# Designing a minibinder for a Halopelagius cupin domain-containing protein

The target is a cupin domain-containing protein from Halopelagius.

Target sequence: MLAPRFSSVVSAASRLIRVPPDRERTSYTTADYEDADSVGGGLCSLRDELDCESLGFSVLKADPGWVGKEHDHADEGHEEVYFLVEGEASLTVDGVEGTSTSNRISSGDGEEIRMEAGDAVRVSPDATRQSENGPFESTFVLAGAP

Starting binder sequence: MSDEEREEVLEILDEFLEEYRKNGLPITENNLAKYAYMAFGPDDNDKFERALAMMRELLRRALRDADEEDDQ

Structure prediction before any mutation:
Amino acid sequence: MLAPRFSSVVSAASRLIRVPPDRERTSYTTADYEDADSVGGGLCSLRDELDCESLGFSVLKADPGWVGKEHDHADEGHEEVYFLVEGEASLTVDGVEGTSTSNRISSGDGEEIRMEAGDAVRVSPDATRQSENGPFESTFVLAGAP
Amino acid sequence: MSDEEREEVLEILDEFLEEYRKNGLPITENNLAKYAYMAFGPDDNDKFERALAMMRELLRRALRDADEEDDQ
Repeated sequence: MLAPRFSSVVSAASRLIRVPPDRERTSYTTADYEDADSVGGGLCSLRDELDCESLGFSVLKADPGWVGKEHDHADEGHEEVYFLVEGEASLTVDGVEGTSTSNRISSGDGEEIRMEAGDAVRVSPDATRQSENGPFESTFVLAGAP
Repeated sequence: MSDEEREEVLEILDEFLEEYRKNGLPITENNLAKYAYMAFGPDDNDKFERALAMMRELLRRALRDADEEDDQ
């Protein structure tokens, strides 16, 4: 059994969300993040490459030990999902109660969520979060809306 | 760029430098870009690019100043 490639899953979701009017936009856009513009040697905003209107979608390749800025999106109201494609990482989420649907991932009141490849974390806009990469190179997918 | 936006950018850069120095992590333009990107929403790319351009320039100046001290 082969899991679908992440890029094909995203393309399928885009086609199912809405068919735009011909006079405004094309019906679909494609991108390969390996070919897309990157910042910092591993940050690719696919929102821009795909010309998304309602979704943010980014790929971030993090070096060992990388730490991201602590932040929230309370002002913007973005719900975000962090998905770890490869590597080991943690996401610290402050000031909110969490839940888990996995036996392996900690849930409840914990501030630090350890992630392995295949793990996902949804973060509400008002929750302060900070990412920290583990001892190996990792690949994050960051998705958000509105 | 407004004075308020400039102040915000300086705060992000200062936080980056403190965090990375404290943890012994490489202070590079690439790490700065990935660090700061986390603070901008998915619809803020233009704001992020302006902020990053300023932060890169300030970091380059700081790195040049450190090199001049090492050449003493």

All structures and effects described here come from computation, not from experiment.

## 1. Ile12Ala

Ile12, in the binder's first helix, packs against the target's Lys69. The Ile12Ala variant is predicted to be a much weaker binder than the starting design.

Alanine still touches Lys69, but binder Met38 loses its packing on target Gly68 and His71, among other rearrangements. Isoleucine's bulk may help seat the neighboring helix. The substitution is dropped.

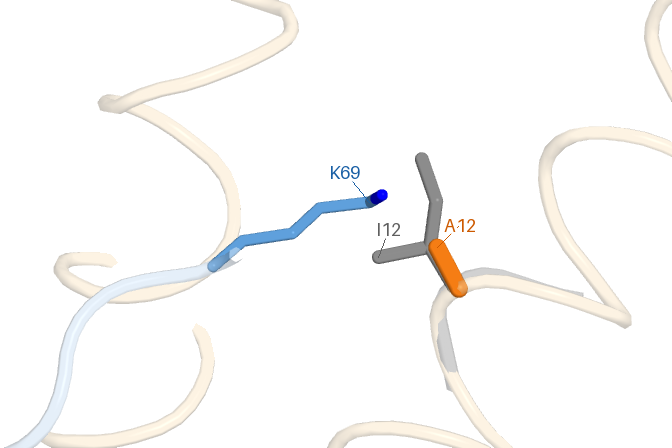
Ile12Ala beside target Lys69, with the old side chain in gray, the new one in orange and target residues in blue. Here and below, any dashes link polar atoms that lie close in one sampled model; the discussion ignores those that don't recur across predictions.

## 2. Asn23Lys

Asn23, also in the first helix, has no steady contact with the target. It is changed to lysine, and the predicted outcome is an improvement.

Lys23 only grazes target Val67 and Glu132, while binder Met38 loses its packing on target His71. Attraction to the negatively charged Glu132 may help, although such faint contacts leave the reason uncertain. This variant becomes the best design so far.

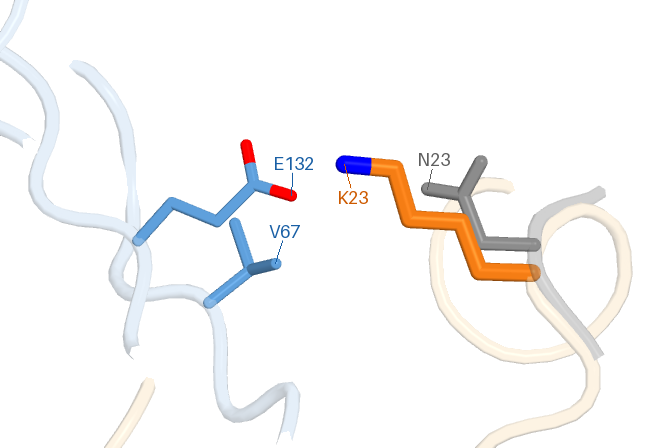
Asn23Lys with target Val67 and Glu132.

## 3. Lys34Arg

Lys34, in the binder's second helix, packs on target Leu60 and Trp66 and hydrogen-bonds to the backbone of Lys61. Under Lys34Arg, predicted affinity falls sharply.

Arginine keeps that packing, adds contact with target Gly41 and forms a salt bridge with Asp63, but its backbone hydrogen bond goes to Gly41 instead of Lys61. Its broad guanidinium group may fit less well than lysine's compact tip, despite the same charge. Lysine stays.

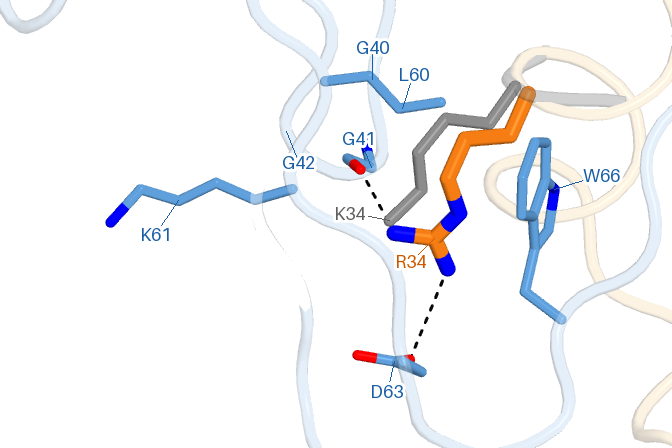
Lys34Arg with target Gly41, Leu60, Lys61, Asp63 and Trp66.

## 4. Asn30Ala

Binder Asn30, in the second helix, rests against target Gly40. The Asn30Ala variant is predicted to be neither stronger nor weaker than the best design so far.

Alanine just brushes target Gly41, and binder Tyr37 gains packing and a hydrogen bond with target Ser45. The asparagine's contact seems dispensable, or its loss is offset. Asn30 is retained.

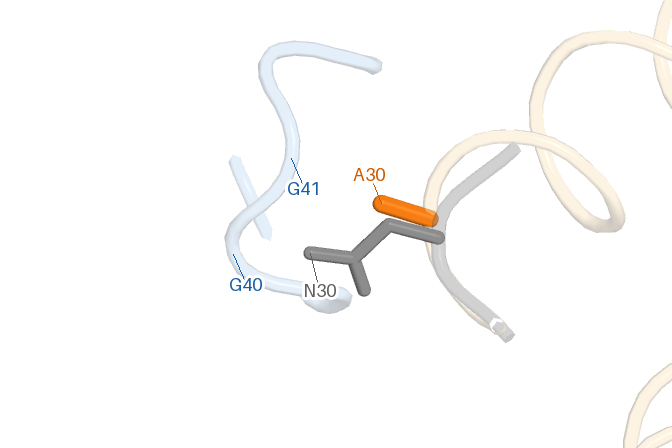
Asn30Ala with target Gly40 and Gly41.

## 5. Glu19Val

In the best design so far, Glu19 of the first helix hydrogen-bonds to target Gln130. Valine takes its place, with essentially no change in predicted binding.

Val19 cannot make that bond and only skims target Val67. The bond probably contributes little, as is common when water can satisfy the same polar groups. The substitution is set aside.

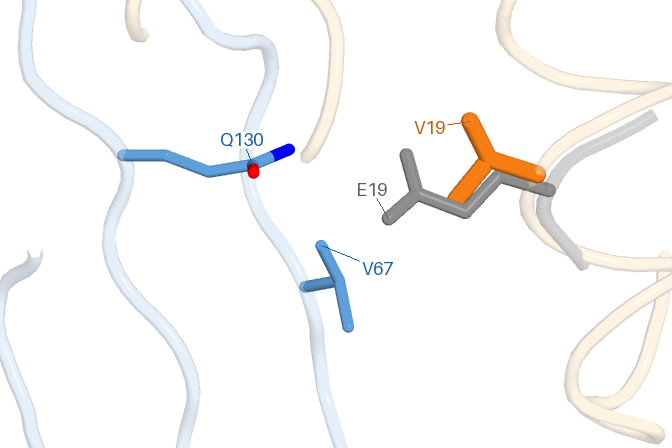
Glu19Val with target Val67 and Gln130.

## 6. Ile12Glu

Here the binder's Ile12, which packs on target Lys69, becomes glutamate. Modelled affinity drops steeply.

No reliable bound arrangement emerges, so the new contacts cannot be described. Glutamate could in principle pair with lysine, but the result suggests that this position needs nonpolar bulk more than an opposite charge. Isoleucine stays.

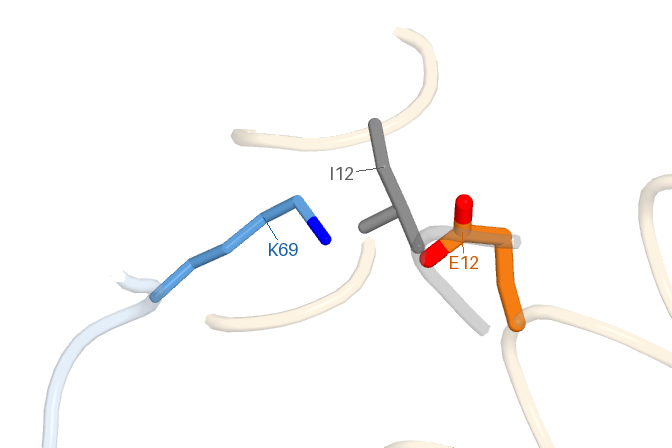
Ile12Glu and target Lys69.

## 7. Asp43Ala

Asp43, in the loop after the binder's second helix, hydrogen-bonds to target His78. The Asp43Ala variant is the stronger binder in the prediction.

Alanine packs on His78, and binder Lys34 gains a salt bridge with target Asp63. Removing a carboxylate may lower the cost of shedding water here, or ease repulsion from the nearby target Glu76. Ala43 is carried forward alongside Lys23.

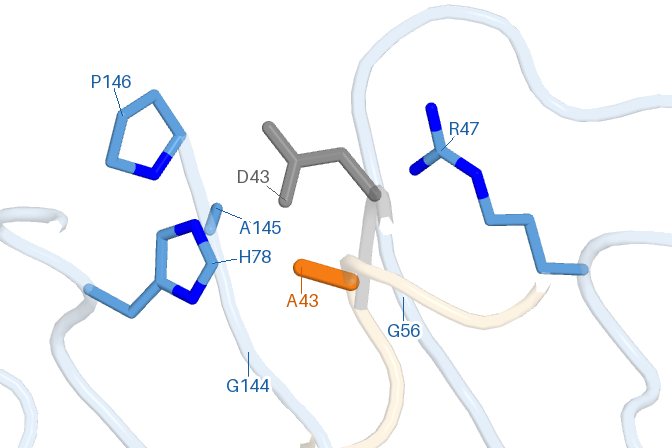
Asp43Ala with target Arg47, Gly56, His78 and Gly144.

## 8. Ala39Gly

Ala39, in the binder's second helix, packs on target Lys69. Its methyl group is removed by Ala39Gly, and computed binding remains about the same.

Glycine makes only glancing contact with target Lys69, His71 and His73. The methyl group apparently supplies little of the interaction. The design keeps alanine.

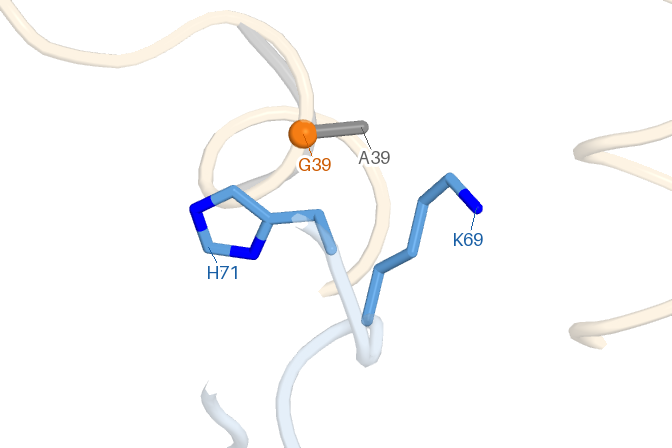
Ala39Gly with target Lys69 and His71.

## 9. Tyr37Asp

Tyr37, in the second helix, packs on target Leu43, Ser58 and Leu142 and hydrogen-bonds to Ser58. Under Tyr37Asp, predicted affinity moves far downward.

Of these contacts, aspartate keeps only Leu43, and binder Met38 loses target Gly68. A short, charged side chain is probably a poor match for a leucine-rich patch that the ring covered. The variant is discarded.

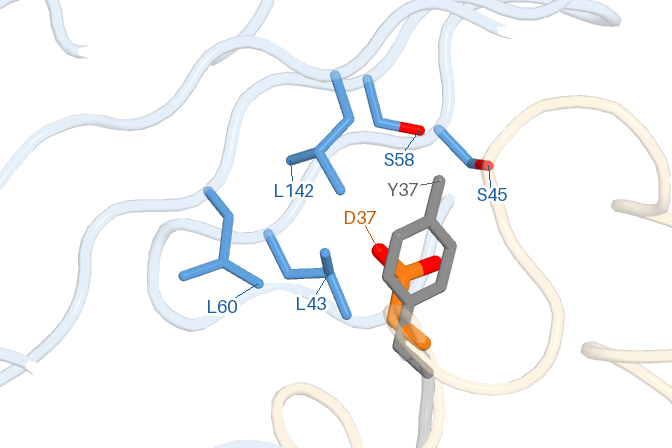
Tyr37Asp with target Leu43, Ser58 and Leu142.

## 10. Ile12Val

Ile12Val shortens by one carbon the binder side chain lying against target Lys69. This variant is predicted to bind far more weakly than the best design so far.

Valine still reaches Lys69. Although some packing appears elsewhere, binder Tyr35 loses its backbone hydrogen bond with Lys69, and binder Met38 and Pro42 lose target Gly68 and Gly56, respectively. Nonpolar character alone seems insufficient: size matters too. Ile12 remains.

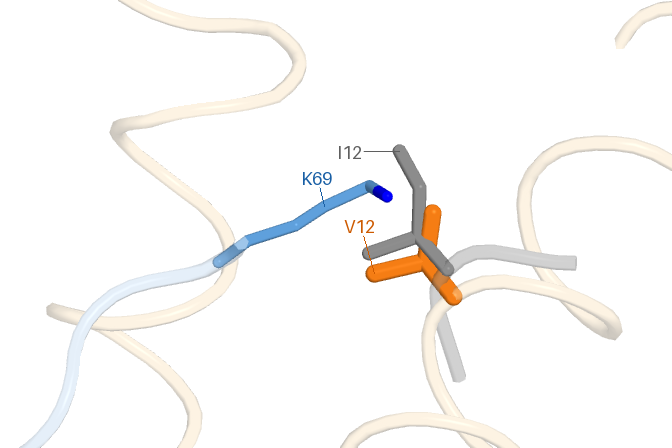
Ile12Val beside target Lys69.

## 11. Asn45Gln

Asn45, in the binder's third helix, hydrogen-bonds to target Asp48. It is lengthened to glutamine, and the predicted outcome is no appreciable change.

Gln45 gives up that bond and packs on target Ser45. One modest contact seems to substitute for another, so asparagine is kept.

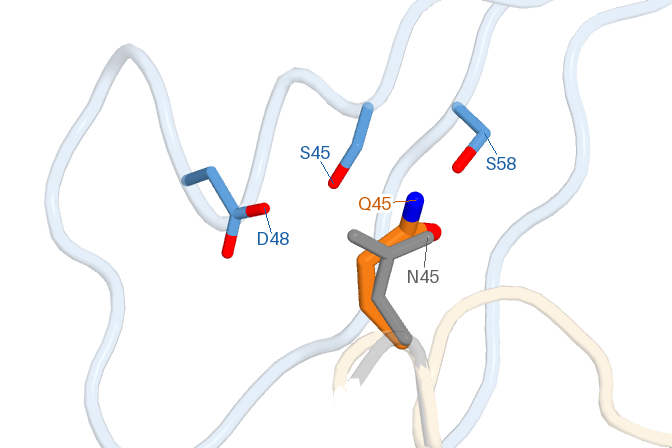
Asn45Gln with target Ser45, Asp48 and Ser58.

## 12. Ala33Phe

Binder Ala33, in the second helix, lies at the very edge of contact with target Val39 and Gly40. Under Ala33Phe, expected affinity holds roughly steady.

The ring packs on Val39, as does binder Leu52, and binder Ala43 reaches target Gly144. However, binder Lys34 loses its salt bridge with target Asp63, so gains and losses may cancel. The substitution is not adopted.

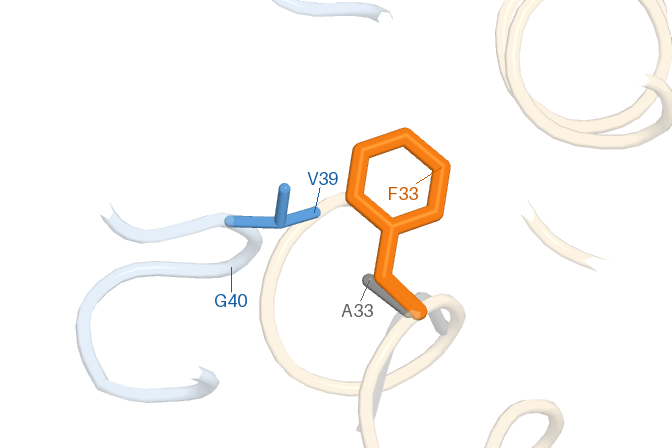
Ala33Phe with target Val39 and Gly40.

## 13. Ala39Val

Ala39Val enlarges the small binder residue that packs on target Lys69. The variant is predicted to bind about as well as the best design so far.

Valine packs on the same lysine. Together with the glycine result, this suggests that position 39 tolerates modest changes in size without profiting from them. Alanine stays.

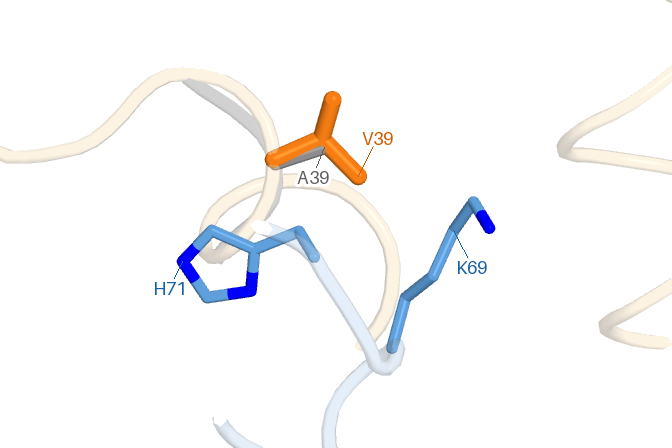
Ala39Val with target Lys69 and His71.

## 14. Asn45Trp

Binder Asn45, the hydrogen-bond partner of target Asp48, is replaced by tryptophan. The computed outcome for binding is an improvement.

Trp45 spreads across target Val39, Leu43, Cys44 and Ser45. Binder Lys34 also gains packing on target Gly42 and a backbone hydrogen bond with Trp66. The large indole ring probably buries a mostly nonpolar surface that asparagine and glutamine cannot cover. Trp45 joins Lys23 and Ala43 in the best design so far.

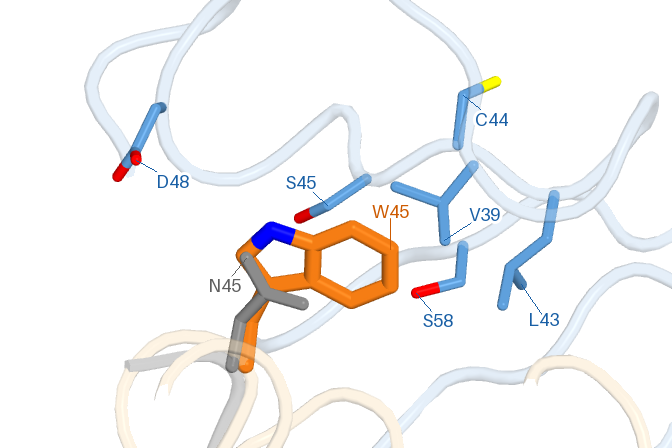
Asn45Trp with target Val39, Leu43, Cys44, Ser45 and Asp48.

## 15. Asp44Glu

Asp44, in the binder's loop, sits near target Glu76, which is also negatively charged. Under Asp44Glu, modelled affinity hardly moves.

Glutamate adds packing on target His78 but remains close to Glu76. Since the charge is preserved, any repulsion presumably persists. Asp44 is retained.

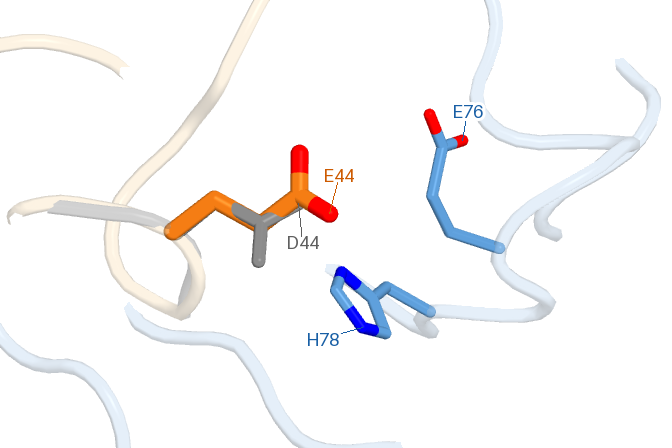
Asp44Glu with target Glu76 and His78.

## 16. Tyr35Ala

Tyr35, in the second helix, packs on target Gly68 and Lys69, and its backbone hydrogen-bonds to that of Lys69. The Tyr35Ala variant is predicted to be by far the weaker binder.

Alanine keeps only the packing on Lys69, and the binder shifts on the target. Binder Ile12 loses target Lys69, and binder Tyr20 no longer packs on target Val67. The ring likely holds both helices in register with this target loop. Tyrosine stays.

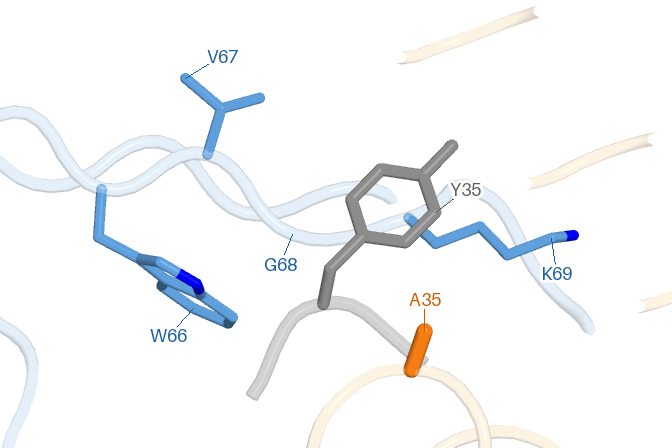
Tyr35Ala with target Trp66, Val67, Gly68 and Lys69.

## 17. Ile12Ala

Binder Ile12, still packed on target Lys69, is again changed to alanine, now with Lys23, Ala43 and Trp45 present. The predicted outcome is a decline, though a milder one than in the starting design.

Alanine touches Lys69, but binder Met38 again loses target Gly68, and binder Lys34 loses its Gly42 packing and backbone bond with Trp66 on the target. The accumulated substitutions may cushion the loss, but isoleucine is kept.

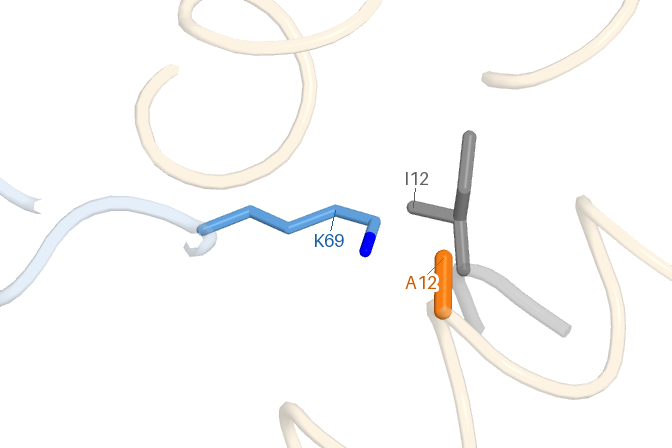
Ile12Ala beside target Lys69.

## 18. Tyr37Phe

Binder Tyr37 covers target Leu43, Ser58 and Leu142 and hydrogen-bonds to Ser58. Under Tyr37Phe, which removes the hydroxyl group, predicted affinity stays about level.

Phenylalanine loses the hydrogen bond but preserves the packing. Read alongside Tyr37Asp, this suggests that the ring matters much more than the hydroxyl. The design keeps tyrosine.

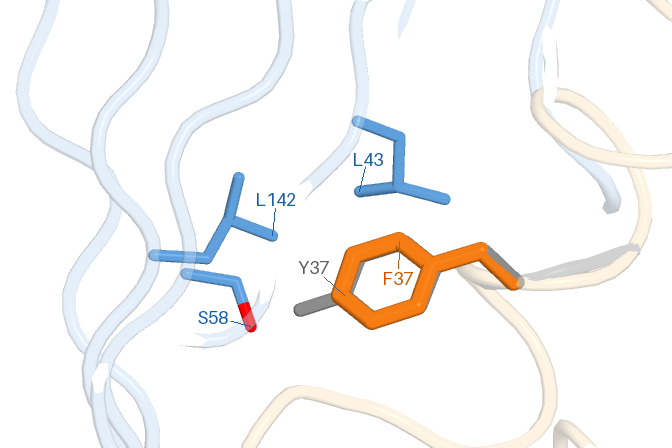
Tyr37Phe with target Leu43, Ser58 and Leu142.

## The best design and what the target wants

The best design overall combines Asn23Lys, Asp43Ala and Asn45Trp. It is predicted to bind much more strongly than the starting design, with a confidently modelled interface.

Final binder sequence: MSDEEREEVLEILDEFLEEYRKKGLPITENNLAKYAYMAFGPADWDKFERALAMMRELLRRALRDADEEDDQ

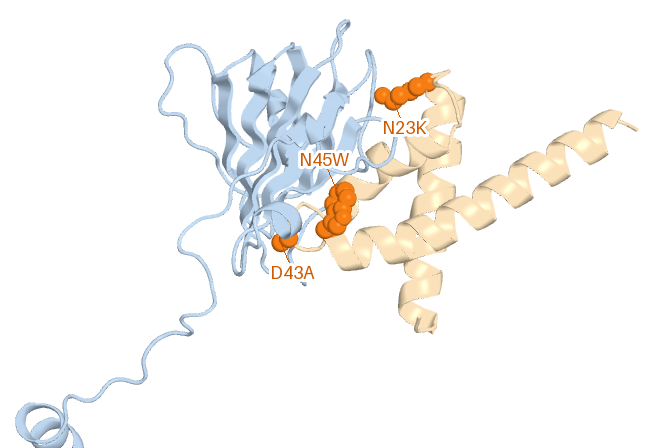
The whole final complex, with the target in pale blue, the binder in pale orange and side chains that differ from the start as orange spheres.

The predictions favor close packing along the target loop from Trp66 to Lys69. On the binder, this means isoleucine at 12, the tyrosine ring at 35 and lysine at 34, which also reaches target Lys61 and Asp63. Binder Glu15, Tyr20 and Met38 contact this loop too, although their importance is untested.

On the target's strands, the predictions favor large aromatic side chains: tyrosine or phenylalanine at binder position 37, over target Leu43 and Leu142, and tryptophan at 45, over target Val39 and Leu43 to Ser45. They also prefer alanine to aspartate at binder position 43, beside target His78, and lysine to asparagine at 23, near target Glu132. Binder positions 19, 30, 33, 39 and 44 tolerate the substitutions tried.

The changes to avoid, according to the predictions, are a smaller or acidic residue at binder position 12, arginine at 34, alanine at 35 and aspartate at 37. At this site, well-fitted packing generally appears to count for more than an individual side-chain hydrogen bond.